A nanobody against a universal stress protein

An aspartate sat on a helix in this site, offering its carboxylate to hydrogen-bond donors, with the leucines and glutamate of a strand nearby. It belonged to our target, a nucleotide-binding universal stress protein of the UspA family from Niveibacterium. Every structure and binding effect I describe was computed, not measured.

The target sequence: MFHKILVAIDGSDASAHTLDVAAGLAITHEALLIVAHALDENLLPARHGGEPFGSRVDVQRVWRAEGEAVLAAARKHLDRPHLRIETLLLESDSLRADDQIADAVTANGVDLVVIGSHGRRGIQRWVLGSVAERVARKVECSVFVVRVRAPA

The starting nanobody: QVQLQESGGGLVAAGGSLRLSCAASGNTFSINIMGWYRQAPGKERELVASITRRGTKYYADSVKGRFTISRDNAKNTVYLAMASLKPEDTAVYYCAANDGKSKGALYGPADDVDYWGQGTQVTVSS

Here is the predicted structure of the unmutated complex.
Amino acid sequence: MFHKILVAIDGSDASAHTLDVAAGLAITHEALLIVAHALDENLLPARHGGEPFGSRVDVQRVWRAEGEAVLAAARKHLDRPHLRIETLLLESDSLRADDQIADAVTANGVDLVVIGSHGRRGIQRWVLGSVAERVARKVECSVFVVRVRAPA
Amino acid sequence: QVQLQESGGGLVAAGGSLRLSCAASGNTFSINIMGWYRQAPGKERELVASITRRGTKYYADSVKGRFTISRDNAKNTVYLAMASLKPEDTAVYYCAANDGKSKGALYGPADDVDYWGQGTQVTVSS
Repeated sequence: MFHKILVAIDGSDASAHTLDVAAGLAITHEALLIVAHALDENLLPARHGGEPFGSRVDVQRVWRAEGEAVLAAARKHLDRPHLRIETLLLESDSLRADDQIADAVTANGVDLVVIGSHGRRGIQRWVLGSVAERVARKVECSVFVVRVRAPA
Repeated sequence: QVQLQESGGGLVAAGGSLRLSCAASGNTFSINIMGWYRQAPGKERELVASITRRGTKYYADSVKGRFTISRDNAKNTVYLAMASLKPEDTAVYYCAANDGKSKGALYGPADDVDYWGQGTQVTVSS
């Protein structure tokens, strides 16, 4: 039985569906739902409009604000009775998102990770995104991959 | 057992800076998470920042952008660099640590913490 469920989100359109699946699992199992977002320079464009922000501190400040907005939207989306939620904005000087998520899984005693898949169309089967694939290889707990179909 | 010893607290003017240190001793091999909680008079002990052995960091909303947590694994020491201090930051600051095998976490309520330091007072004058 699951007691602590972590859902990893990136603020994409698919996040709402992934959050709904995770919330349903958390309610069913009477589990704490931890909603996590990892700040990762390698997953976002380094520049907006081709010009970098000023200092590295300025870039980090903007990313924190964007990450906080992702988590705030998730909390608002999941505002419902009988659901215990914590939100975590994860940061690192060096770790990629998948490492940060795996690290948070261990650090919080998570027993189920829920992560969305955003596969490419054009092949005959659904393909896992790279972050989801790497997380699944790195954690020791169960992983639930929420399929998200790309628009036709 | 693990013992945690804080240092670096004190009195500082608003807008000032302080750097807290916490050295872990004893059976520290299994410690994964270290961090800082604080407790203002009449309030519950709240998480300030935490960091894993691998360097994944979490900050409470009230300190993001002003405080920086860091860790020296060779010295089993965690640091909290506090800048742009406000009177609202006045509290006793407690070092905290969790065993990697524990179900506890530093991303939430104080109830799940395995080891506490004695605390160090930080006072920010207006």

Numbering runs sequentially along each chain, without an antibody scheme. That aspartate was target D103, and the binder's CDR2 met it with T52, R54 and T56. The same loop ran along target E91, while CDR3 reached target K4, L88 and N108. All changes below were made in the binder.

1. According to the model, T56->S, Y58->D and Y59->S in CDR2, with Y107->S in CDR3, likely diminished binding greatly. No reliable pose emerged. T56 had hydrogen-bonded to target D103 and rested against L90 and Q100, while the tyrosines had covered target L88, E91 and N108. The smaller replacements probably removed too much contact surface.

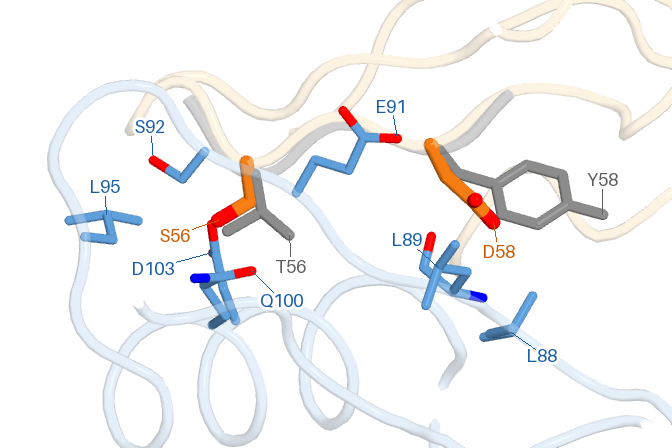
T56->S and Y58->D on the earlier pose near target L88, E91 and D103, with old side chains gray, new ones orange and target residues blue. Here and below, any dashes link polar atoms that lie close in one sampled model; the description keeps to bonds found in a majority of the models.

2. When I33->L in CDR1 and K57->A in CDR2 went in, predicted affinity held, and we stayed with the starting design. Leucine only grazed target A107, where isoleucine had packed. Alanine gave up the salt bridge to target D93 and the packing on E91 but kept the backbone hydrogen bond with E91, suggesting that the main chain mattered more here.

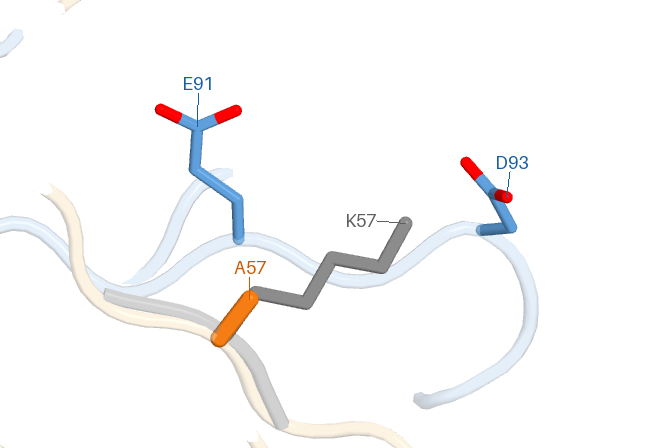
K57->A beside target E91 and D93.

3. With T28->I and N32->R in CDR1 and K103->P and Y107->L in CDR3, modelled engagement was sharply reduced relative to the best design so far. Leucine kept the contacts with target L88 and N108 and added I34, and the CDR1 positions contributed little before or after. However, proline lost the backbone hydrogen bond to target K4, and binder G55 lost its own to target S92. A stiffened CDR3 may have unsettled the fit.

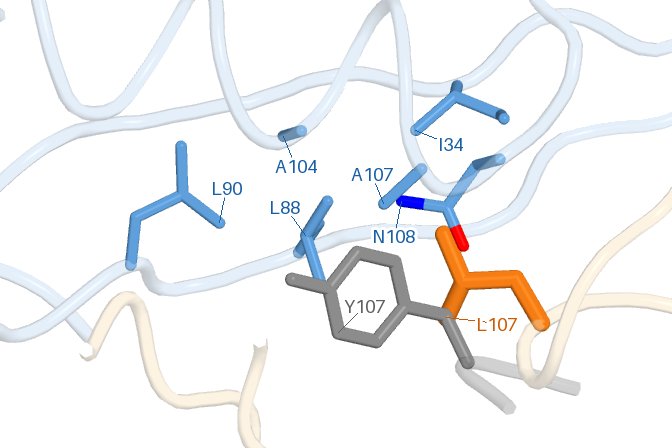
Y107->L among target I34, L88 and N108.

4. For I33->D, T56->V, Y58->E and Y107->F, predicted binding was far lower, without a dependable pose. Valine resembles threonine but lacks a hydroxyl to offer target D103. Carboxylates also replaced the side chains lying on target A107 and L88, plausibly a poor match for those nonpolar surfaces.

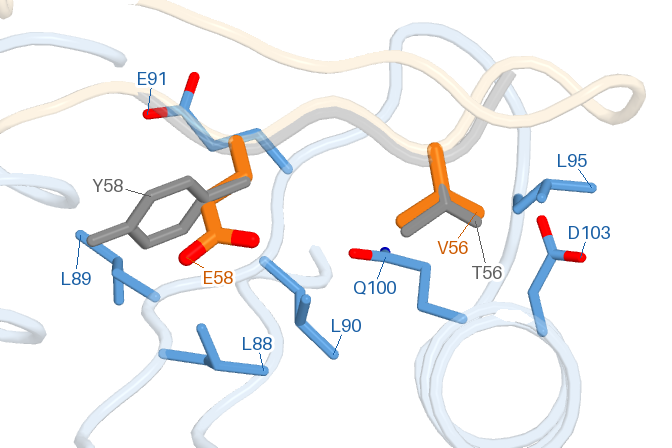
T56->V and Y58->E on the earlier pose near target L88, L90 and D103.

5. After Y59->R and A105->S, computed binding persisted about unchanged, and neither change was carried forward. Where tyrosine had packed on target E91, arginine formed a salt bridge, but it also pressed against the like charge of target R64. Attraction and repulsion may have cancelled. Serine sat against target N108 as alanine had.

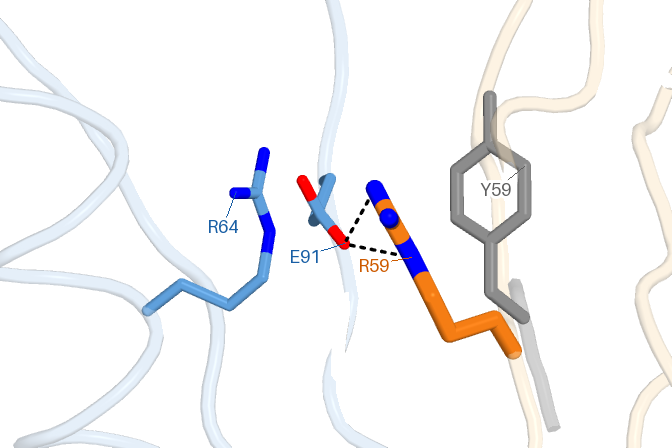
Y59->R with target R64 and E91.

6. The model indicated that R54->T and Y107->H likely weakened binding severely, and it could not place the binder with confidence. R54 had lain against target D99 and D103, forming a salt bridge with D99; short, neutral threonine could not supply that charge. Histidine was also a smaller, more polar cover for target L88.

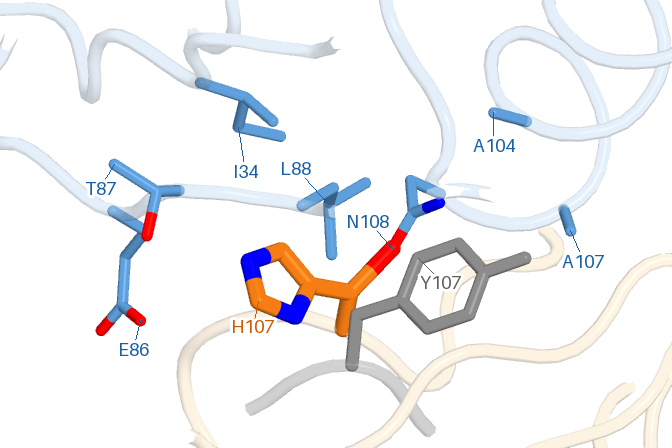
Y107->H near target I34, L88 and N108.

7. Putting in R54->H, G55->A, K103->Y and G104->H made predicted affinity fall steeply, leaving no trustworthy pose. The arginine that paired with target D99 was gone again. Binder G55 and K103 had made backbone hydrogen bonds to target S92 and K4, and replacing two glycines may have disturbed the loop shapes behind them.

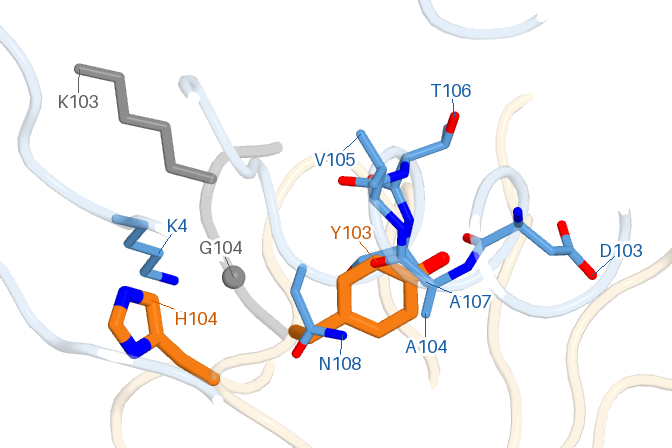
K103->Y and G104->H on the earlier pose near target K4, A107 and N108.

8. With T56->I and A105->M, modelled engagement was much reduced and the pose became uncertain. Isoleucine might have suited target L90, but its side chain could not hydrogen-bond to D103 as threonine had. Methionine added bulk where a small alanine had fitted against target N108. Either could have been responsible.

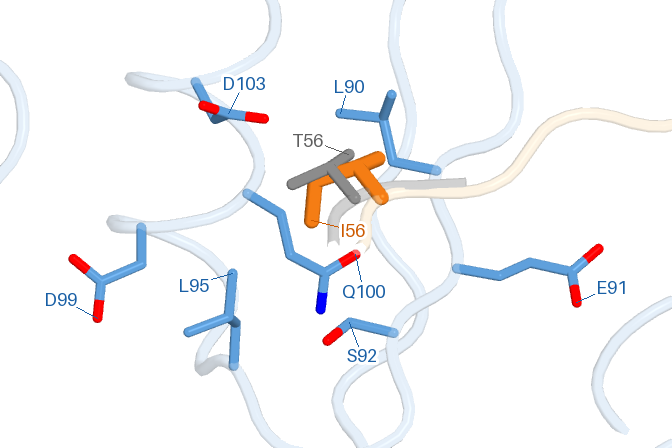
T56->I among target L90, Q100 and D103.

9. For G55->A and K57->L, computed binding was far lower. The contacts did not explain it well: backbone hydrogen bonds to target S92 and E91 survived, and binder R54 gained packing on target L95. The salt bridge to target D93 disappeared, but variant 2 had tolerated that. Strain from replacing glycine in the CDR2 turn was one possibility.

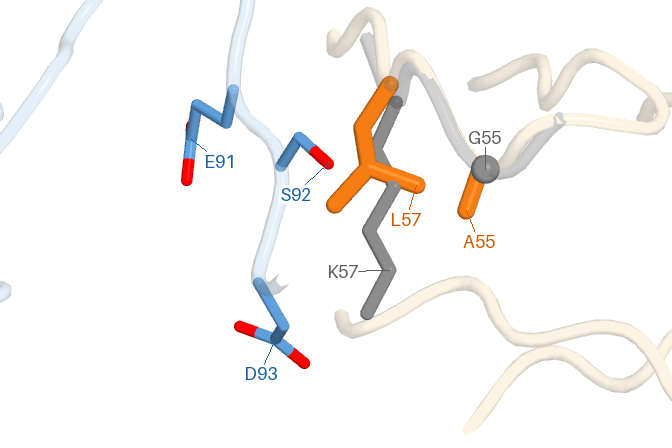
K57->L and G55->A beside target E91, S92 and D93.

10. After N32->I, K57->Y, K103->D and G104->V, predicted binding deteriorated badly, with no settled pose. Binder N32 and G104 had only brushed the target helix around A107, whereas K57 and K103 had anchored to target E91 and K4. Trading lysines for a ring and an acid probably sat poorly with this largely acidic site.

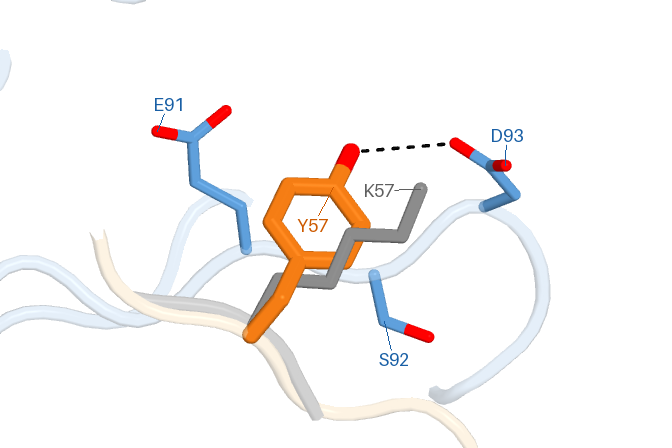
K57->Y near target E91, S92 and D93.

11. From what the model said, T52->Y, T56->E, Y58->I and Y59->H likely cut binding drastically, and no convincing pose was found. Both threonines had hydrogen-bonded to target D103. Now a large ring and a negative charge stood in their places, presumably crowding and repelling it, while the tyrosines on target L88 and E91 were gone too.

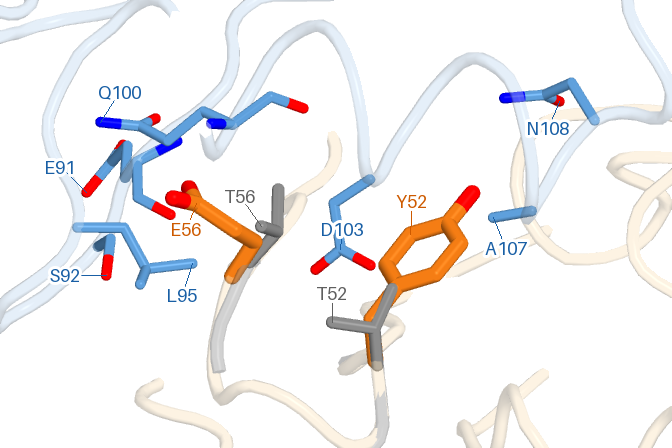
T56->E and T52->Y on the earlier pose near target Q100, D103 and A107.

12. When R53->S, S102->G, Y107->D and A110->G were introduced, predicted affinity fell, though less steeply. Binder positions 53 and 110 made no lasting contact either way, and G102 gained a backbone hydrogen bond to target K4. But aspartate abandoned the tyrosine's seat on target L88 and N108, probably being too short and polar, and binder G55 lost its bond to target S92.

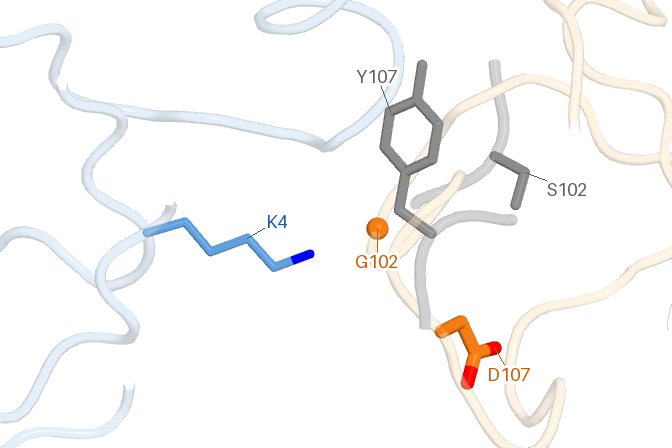
Y107->D and S102->G with target K4, the old binder laid onto the new pose.

13. With R54->M, G55->E, Y58->R and K103->E, modelled engagement was greatly reduced, and no pose could be trusted. Methionine could not form the salt bridge to target D99, and a glutamate next door likely added repulsion. Charged replacements also arrived at the contacts with target L88 and K4.

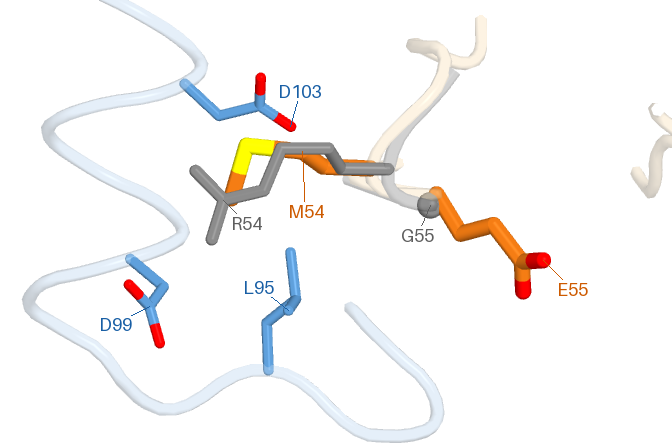
R54->M and G55->E on the earlier pose near target L95, D99 and D103.

14. For F29->S and N32->F in CDR1, with K101->N and K103->R in CDR3, predicted binding was higher, and this became the best design so far. Asparagine had only skimmed the target helix; phenylalanine lay across its D103, T106 and A107. Binder R54 gained a hydrogen bond to the backbone of target D99 but, like binder I33, lost some packing. R103 merely brushed target K4 and N108, without the earlier backbone bond, and positions 29 and 101 made no steady contact. The ring was a plausible contributor, though it was not tested alone.

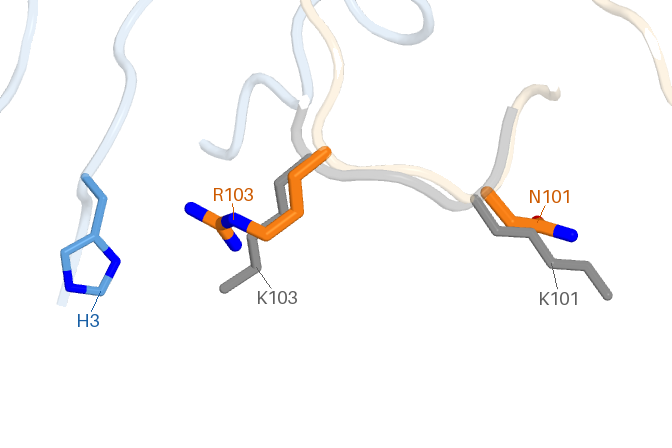
K103->R and K101->N with target H3.

15. After R54->W, Y59->F, G100->R and L106->F were added to that design, computed binding deteriorated sharply and the pose was no longer reliable. R54 had formed salt bridges with target D99 and D103, which tryptophan could not replace. Binder Y59 had rested on target E91, and the larger CDR3 residues may have crowded target T106, L88 and A107.

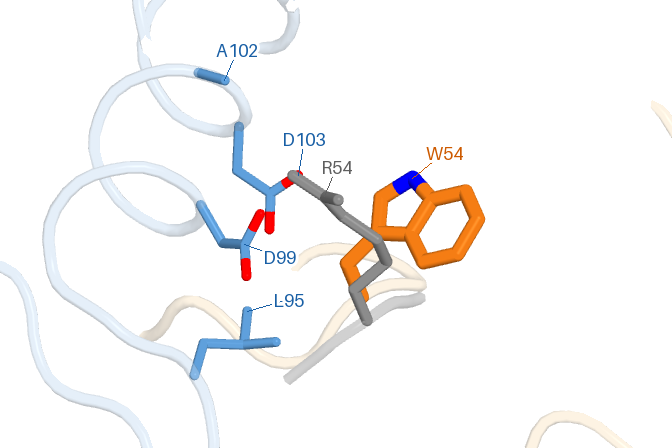
R54->W near target L95, D99 and D103.

16. The model suggested that F32->Y and A105->G, made on variant 14, likely enhanced binding, and both were kept. Curiously, both positions touched less: tyrosine only grazed target T106, and glycine lost alanine's backbone bond to target A107 and its packing on N108. Elsewhere, binder I33 regained target A107 and Y58 reached target L90. Binder R54 packed on target D103 again but lost that salt bridge, along with its packing and backbone bond at D99. The gain may have come from the whole interface resettling.

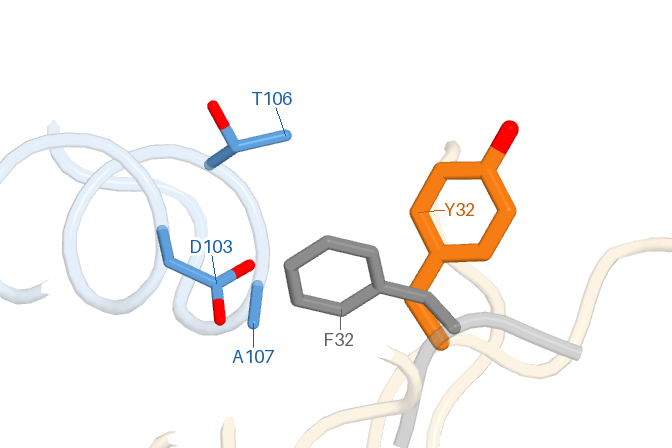
F32->Y beside target D103, T106 and A107.

Variant 16 was the best overall, with a confidently modelled interface and predicted binding far better than at the start. It carried F29->S, N32->Y, K101->N, K103->R and A105->G.

The final sequence: QVQLQESGGGLVAAGGSLRLSCAASGNTSSIYIMGWYRQAPGKERELVASITRRGTKYYADSVKGRFTISRDNAKNTVYLAMASLKPEDTAVYYCAANDGNSRGGLYGPADDVDYWGQGTQVTVSS

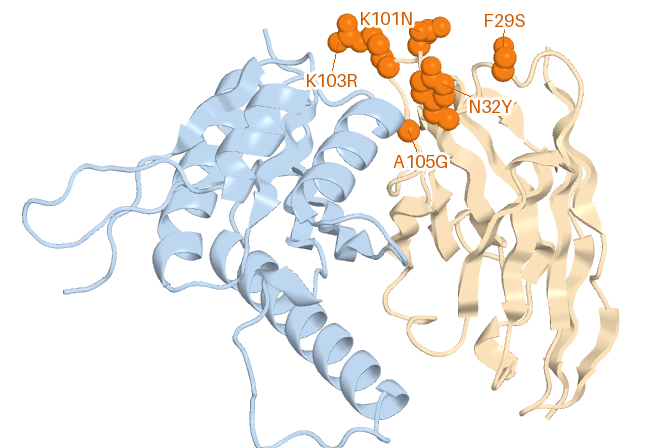
The final complex, target pale blue and binder pale orange, with side chains that differ from the start as orange spheres.

So what did this target want? Changes always came in groups, so my reading is an inference. The predictions favored an intact CDR2: small hydroxyl-bearing T52 and T56 for target D103, positively charged R54 for target D99, and glycine at 55. Binder position 57 supplied a backbone bond to target E91 and tolerated alanine, while 59 accepted tyrosine or arginine.

They also favored binder tyrosines at 58 and 107 over the nonpolar strands, with Y58 on target L88 and L90 and Y107 finally spanning target K4, L32, I34, L88 and N108. The better designs had an aromatic ring at binder 32, a small residue at 105 and arginine at 103, which ended with a backbone bond to target K4 and a salt bridge to D111. What the predictions argued against was removing the partners of target D99 and D103, putting acids beside those aspartates or over the leucines, and adding bulk at binder G55 or G104.